Student: How does a nanobody grip a largely helical surface where leucines and alanines lie among charged side chains? The target is a carrier domain-containing protein, possibly just one domain of it.

Target sequence: MTAPLPDALDDLVLRHVAAALGIAPADVDPTGDLAGLGLGSVQVLALLGDLEDALGVDLDPEAVVDNPTPRALAEHLRSVVDVPGTAA

Starting nanobody: QVQLQESGGGLVQPGGSLRLSCAASGFTLSSYYMSWVRQAPGEGREWVSDISPRSGKTFYADSVKGRFTIARDNVKNTLYLLMDSLKSDDTAVYYCARIVFSGSSPNGATAHWGQGTQVTVSS

A model of the two together, with the target as the first chain:
């Protein structure tokens, strides 16, 4: 059985940010800056590595600088997933 | 073709334990983001747990953290959900899902679901 997953990339980002912060995904503000949520640079790099693993793409560290909220990052990931090989 | 077959559900008392299995065929389990989700009667589907493809990193909904464990056996191509300290709120049909992220999907992903296995926790 196959079905679309609404908000799948938003949920992926929220779950991974929540794991990095040690909080519930429902407690992550999707519009709050990741640094303001308490992610340090090491945690941001780990987050990117986890997202690369989940999505099968390569991401630059600048992705978080340019998309500093969970919502913005998820929107960016939608564009990266759309084009095979875009992360390289 | 892609098939997921859940098993291991049943009737259990509060505080009990169950191990759910999801036998996968038609694909390599460790190559895909895999999830357990559940659906209680009259409710929408609720995310329970994820496991990442390469690293095997695990993620849990707050309602199950500390009680449930997602695991996989890549030799048997089988995903597991080990459930401890079960509560009546855990009563649901449990589905395993293969998640495919894709730019061709309007929502950024699609899921392949199994038929589900019923878990009932009642005193």

Tutor: It has to cover the hydrocarbon while leaving charged groups a partner or access to water. Every structure and binding effect here is computed, not measured. Numbering is sequential along each chain, with no antibody scheme, and residues are the binder's unless I assign them to the target.

Student: What does S52T/F59N do in CDR2?

Tutor: Predicted binding is far weaker. Originally S52 grazes target H16 and D53, and F59 rests against target H16 and A19. The variant cannot be placed reliably. Losing the ring's nonpolar surface may matter, but this round cannot separate the changes.

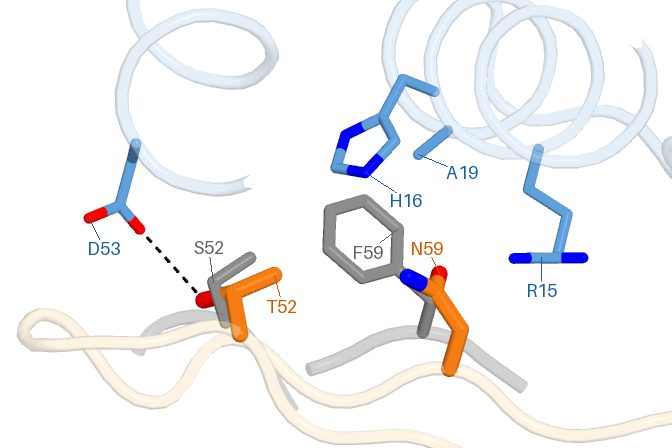
S52T/F59N near target R15, H16, A19 and D53, with old side chains gray, new ones orange and target residues blue. Throughout, dashed lines are the polar contacts of just the one model drawn; the discussion ignores those that don't recur across predictions.

Student: And H112Q, in CDR3?

Tutor: It ranks about the same, so H112 stays. Glutamine still touches target T2 but drops histidine's hydrogen bond to it. That bond may be dispensable, or offset by a new R54 salt bridge to target D53 and an S105 backbone bond to target R78.

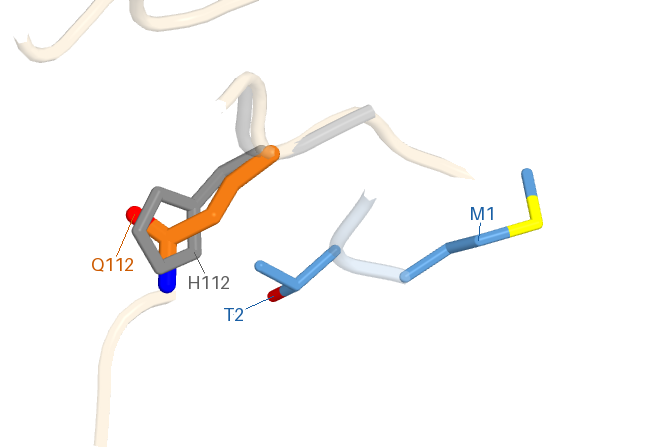
H112Q beside target M1 and T2.

Student: What about S55V, in CDR2?

Tutor: It is expected to hurt. Serine hydrogen-bonds to target D53 through backbone and side chain, whereas valine only brushes it. The carboxylate probably prefers a hydroxyl to methyl groups.

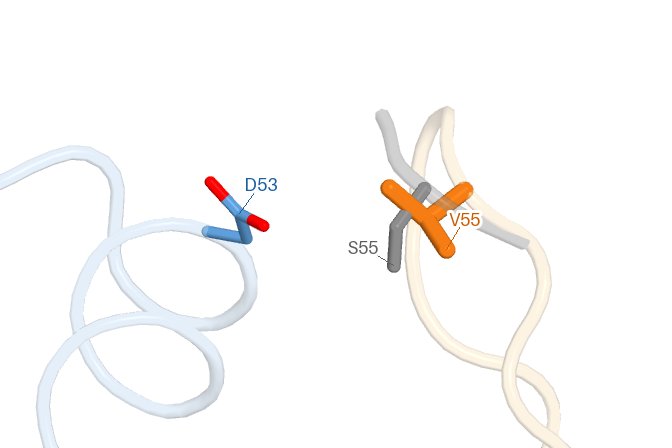
S55V beside target D53.

Student: How does Y33H/H112F fare?

Tutor: It ranks worse. In CDR1, Y33 lies against target L12, H16 and A54, while the smaller histidine makes only glancing contact. F112 trades the bond to target T2 for contact with target M1, and the R54 and S55 backbone bonds to target D53 disappear. Neither change can be blamed alone.

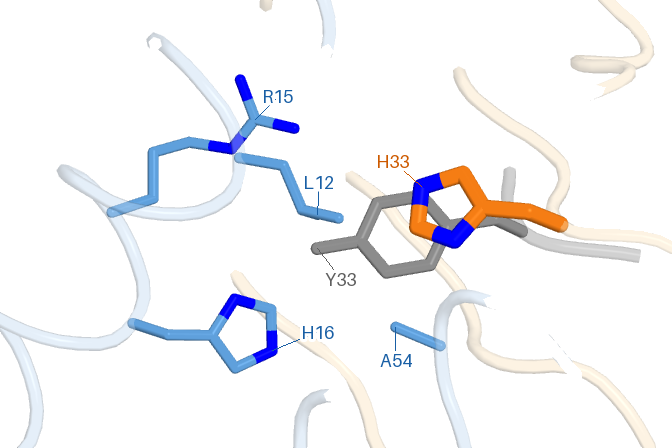
Y33H among target L12, R15, H16 and A54.

Student: What comes of A111I, in CDR3?

Tutor: It is a better predicted binder and becomes the running best. Alanine touches target L5 and pairs backbones with target A3; isoleucine has no stable contact. I99 and A109 also release target L5, while N107 leaves target P6 and gains a backbone hydrogen bond with target A8. The loop may settle differently, but the contacts do not clearly explain the gain.

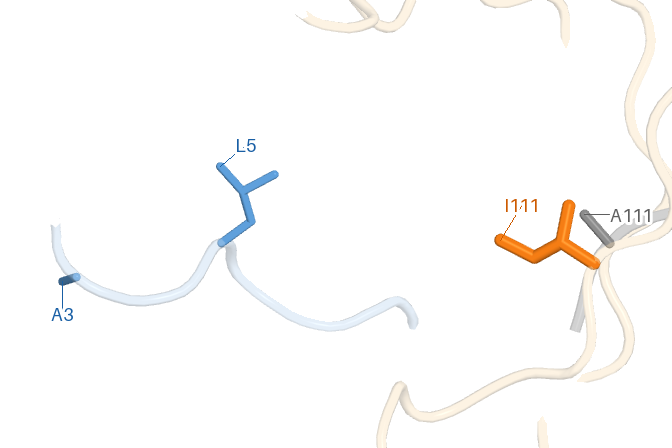
A111I with target A3 and L5.

Student: With I111 carried forward, what does P106S/N107D do?

Tutor: Predicted binding is essentially unchanged, and neither is kept. In CDR3, position 106 still skims target D7, and D107 retains the bond with target A8, plausibly because it uses only backbone atoms.

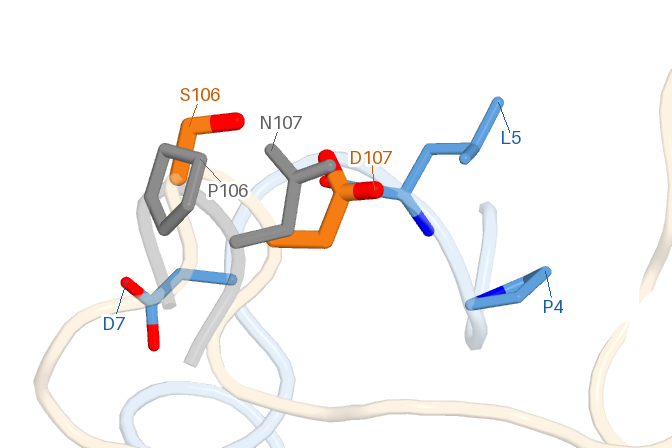
P106S/N107D near target P4, L5 and D7.

Student: And D50Y/F59T, in CDR2?

Tutor: The calculation strongly disfavors it and gives no trustworthy pose. Tyrosine lacks the charge behind binder D50's salt bridge to target R15, and threonine offers less surface than F59 presents to target H16 and A19. Either loss could be responsible.

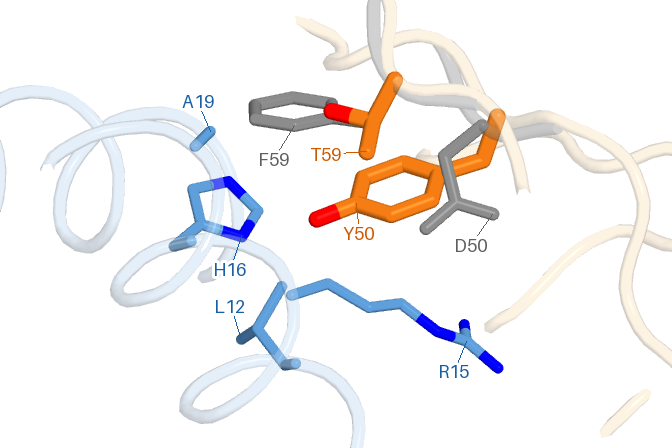
D50Y/F59T laid onto the earlier design's pose, near target L12, R15, H16 and A19.

Student: How about R54Y?

Tutor: Predicted binding is weaker. The R54 backbone bonds to target D53, while tyrosine finds no lasting contact. P53's packing and S55's backbone bond to that aspartate also go, suggesting a disturbed CDR2 turn.

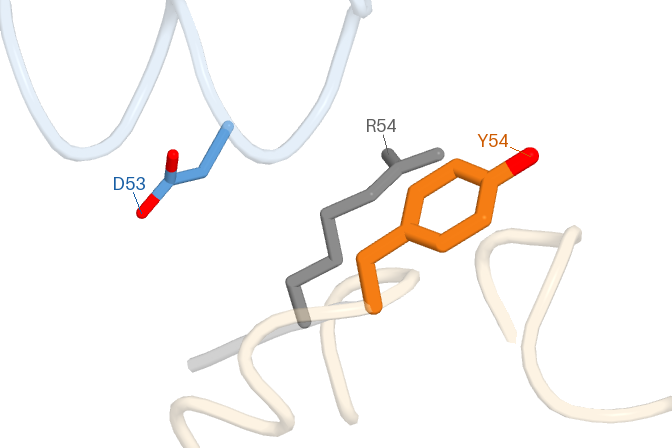
R54Y beside target D53.

Student: What happens with S52Y/G108N?

Tutor: It ranks far worse. Both positions go from marginal to close contact: Y52 hydrogen-bonds to target H16, and N108 in CDR3 to target R78. However, P53's packing and the R54 and S55 backbone bonds to target D53 are lost, which may outweigh those gains.

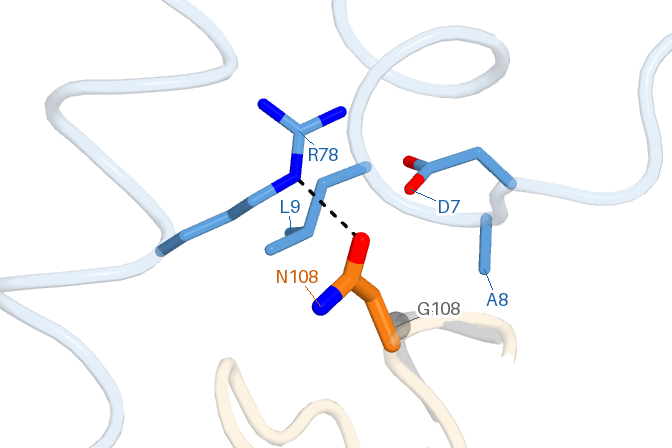
G108N among target D7, A8, L9 and R78.

Student: And S52T alone?

Tutor: It is a poorer predicted binder. Threonine grazes target H16 and D53 just as serine does, but the R54 and S55 backbones lose their bonds to target D53. Even an added methyl seems awkward in this turn.

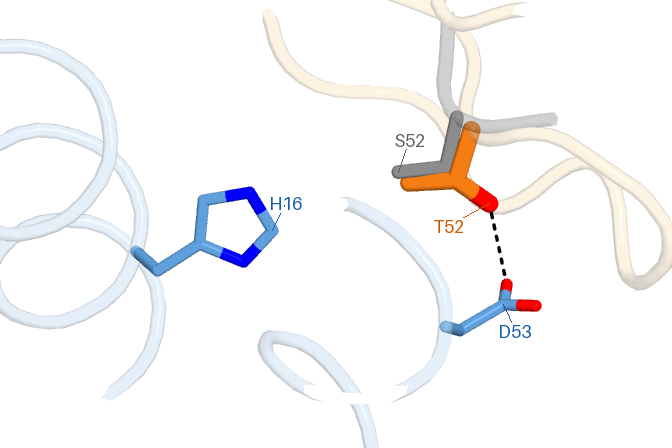
S52T near target H16 and D53.

Student: What does K57H/G103H do?

Tutor: It is expected to hurt greatly. In CDR2, K57's salt bridge with target D50 becomes a hydrogen bond. In CDR3, H103 reaches target S79 and V81, but backbone bonds from positions 103 and 104 to target D82 vanish, as does N107's to target A8. Glycine may permit a loop shape that histidine resists, though its role is not isolated.

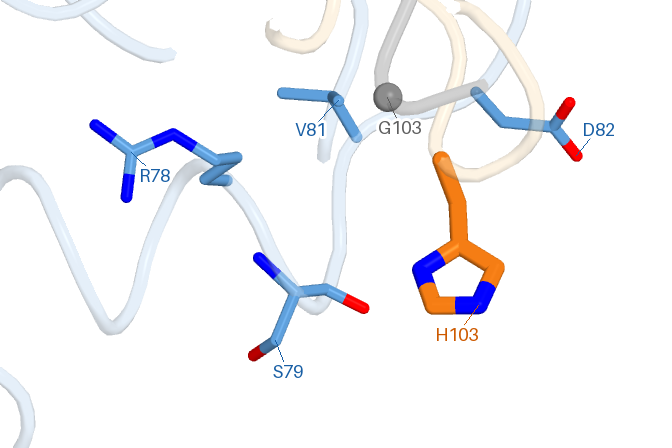
G103H near target R78, S79, V81 and D82.

Student: What about S52Y by itself?

Tutor: Predicted binding is much weaker. Unlike serine, tyrosine spreads over target H16, D50, D53 and A54, and the neighboring turn again loses contacts with target D53. Its bulk probably displaces the turn. This change suffices to account for the S52Y/G108N round, leaving G108N's own effect unknown.

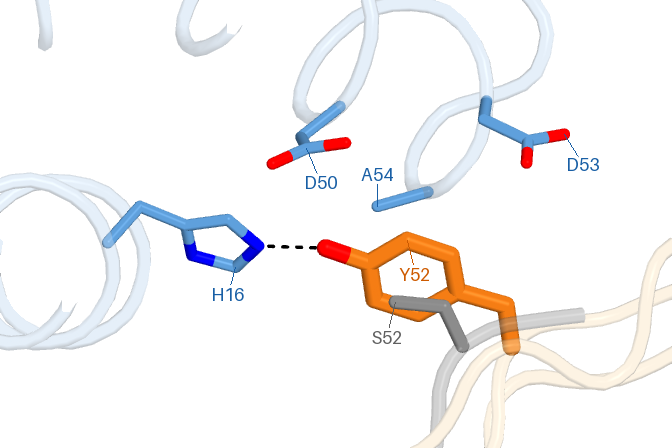
S52Y among target H16, D50, D53 and A54.

Student: How does F101W/S104G fare in CDR3?

Tutor: It is heavily disfavored by the calculation. Tryptophan keeps phenylalanine's contacts with target A8, L9, L12 and L55 and adds a hydrogen bond to the backbone of target A54. G104 retains the backbone bond to target D82. Although R54 loses its bond to target D53, the contacts hardly explain so large a drop.

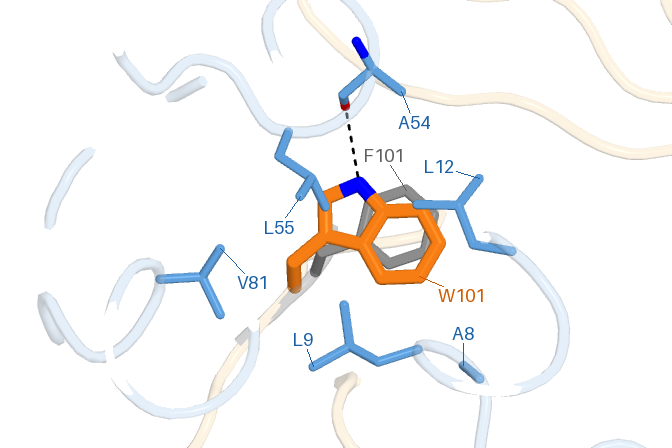
F101W among target A8, L9, L12, A54, L55 and V81.

Student: And F59Q?

Tutor: That ranks far worse. Glutamine still meets target H16 but gives up target A19, and R54's backbone bond to target D53 is lost. A polar amide is probably a poor substitute for hydrocarbon against this helix.

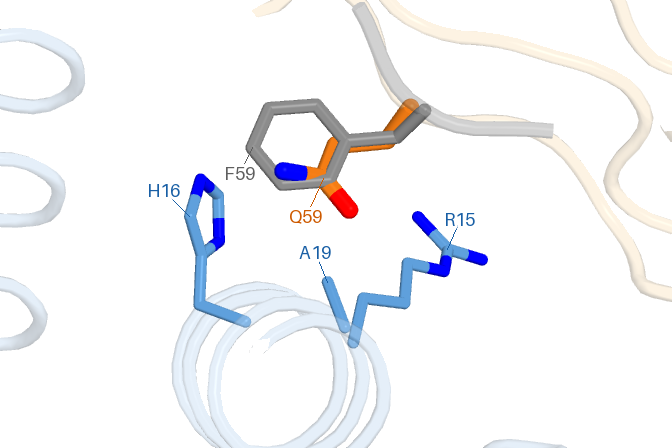
F59Q near target R15, H16 and A19.

Student: What does F101T give?

Tutor: A far poorer predicted binder, with no dependable placement. Small, polar threonine presumably cannot cover the greasy patch of target A8, L9, L12 and L55 as phenylalanine does.

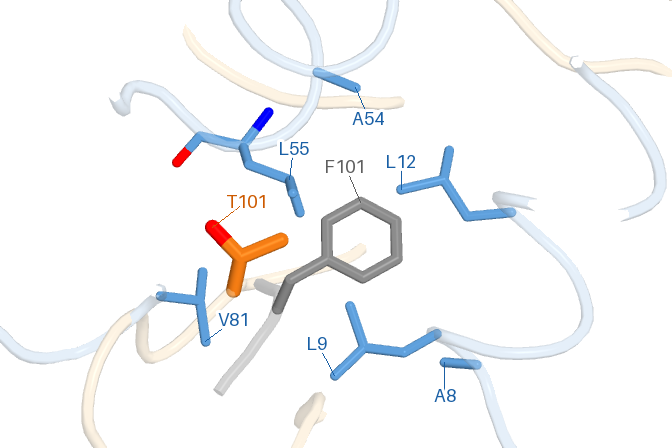
F101T laid onto the earlier design's pose, among target A8, L9, L12, A54, L55 and V81.

Student: And F101I?

Tutor: Predicted binding is again far weaker, and the pose is uncertain. Isoleucine is nonpolar but shorter and branched, so the target's leucine patch seems to need phenylalanine's reach or flat shape as well as its hydrophobicity.

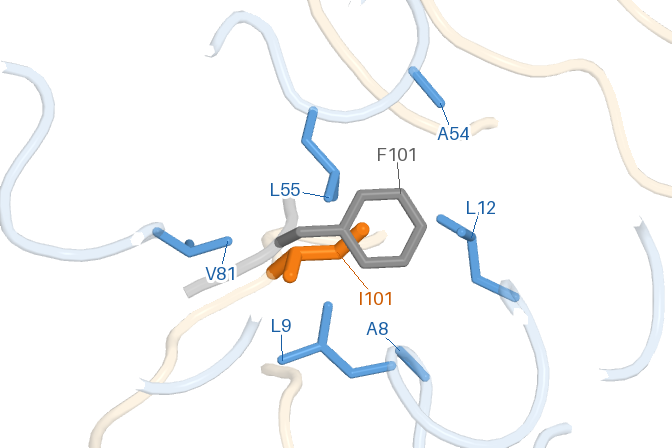
F101I among target A8, L9, L12, A54, L55 and V81.

Student: How about K57L/F59L?

Tutor: It is expected to help, and both changes join I111 in the running best. L57 lies against target D50 without lysine's salt bridge. L59 keeps target H16 and exchanges target A19 for target R15. Leucine may suit the hydrocarbon stem of that arginine, but neither change can take sole credit.

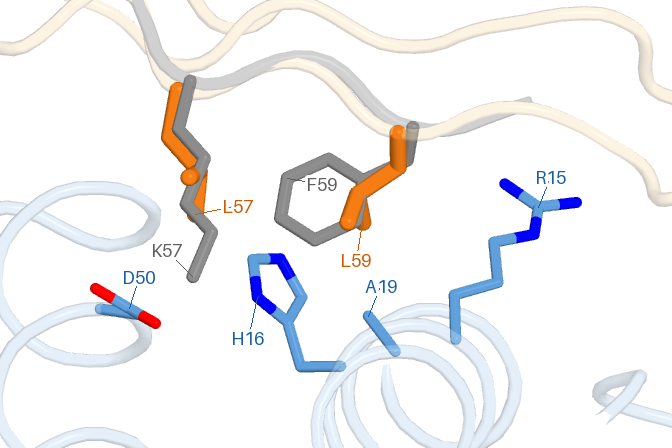
K57L/F59L near target R15, H16, A19 and D50.

Student: From there, what does S52T/L59F do?

Tutor: It ranks far worse. T52 gains a hydrogen bond to target D53, F59 shifts from target R15 back to target A19, and Y33 loses its hydrogen bond to target H16. Since S52T is unfavorable alone, this does not establish that leucine beats phenylalanine.

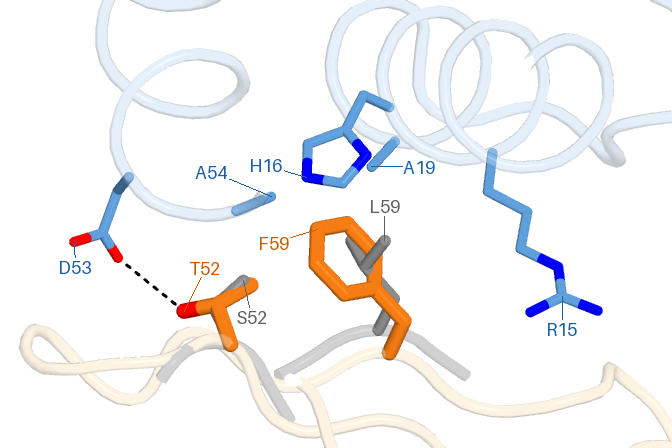
S52T/L59F near target R15, H16, A19, D53 and A54.

Student: Which design is best overall?

Tutor: The one carrying K57L/F59L/A111I, which ranks far better than the start and has a confidently predicted interface.

Its sequence: QVQLQESGGGLVQPGGSLRLSCAASGFTLSSYYMSWVRQAPGEGREWVSDISPRSGLTLYADSVKGRFTIARDNVKNTLYLLMDSLKSDDTAVYYCARIVFSGSSPNGATIHWGQGTQVTVSS

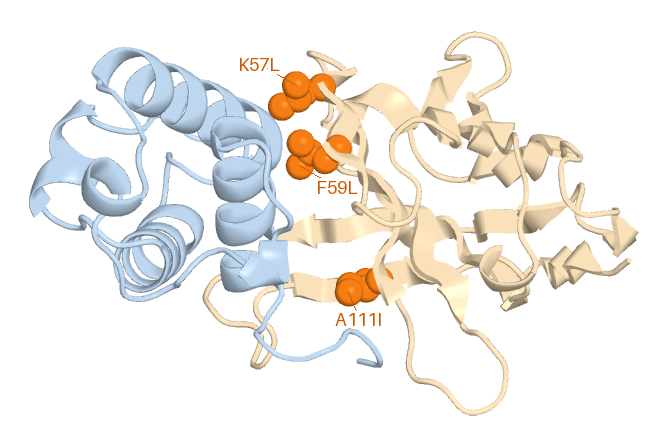
The whole final complex, target pale blue and binder pale orange, with the K57L/F59L/A111I side chains as orange spheres.

Student: So what does this target want from a binder?

Tutor: The predictions favor a hydrophobic grip with polar partners around it. Phenylalanine at 101 covers target A8, L9, L12 and L55, and tyrosine at 33 lies against target L12 and A54 while bonding to target H16. Aromatic W47 and acidic binder D50 hold target R15. Position 59 appears to need a sizeable nonpolar side chain, and leucines at 57 and 59 are favored together. Isoleucine at 111 is favored without steady contact.

Near target D53, the predictions prefer a small serine at 52, arginine over tyrosine at 54, and serine's hydroxyl at 55. CDR3 contributes backbone bonds from G103 and S104 to target D82 and from N107 to target A8. The calculation argues against bulk at 52, polar replacements at 59, smaller side chains at 101, and adding contacts at the expense of those a loop already makes.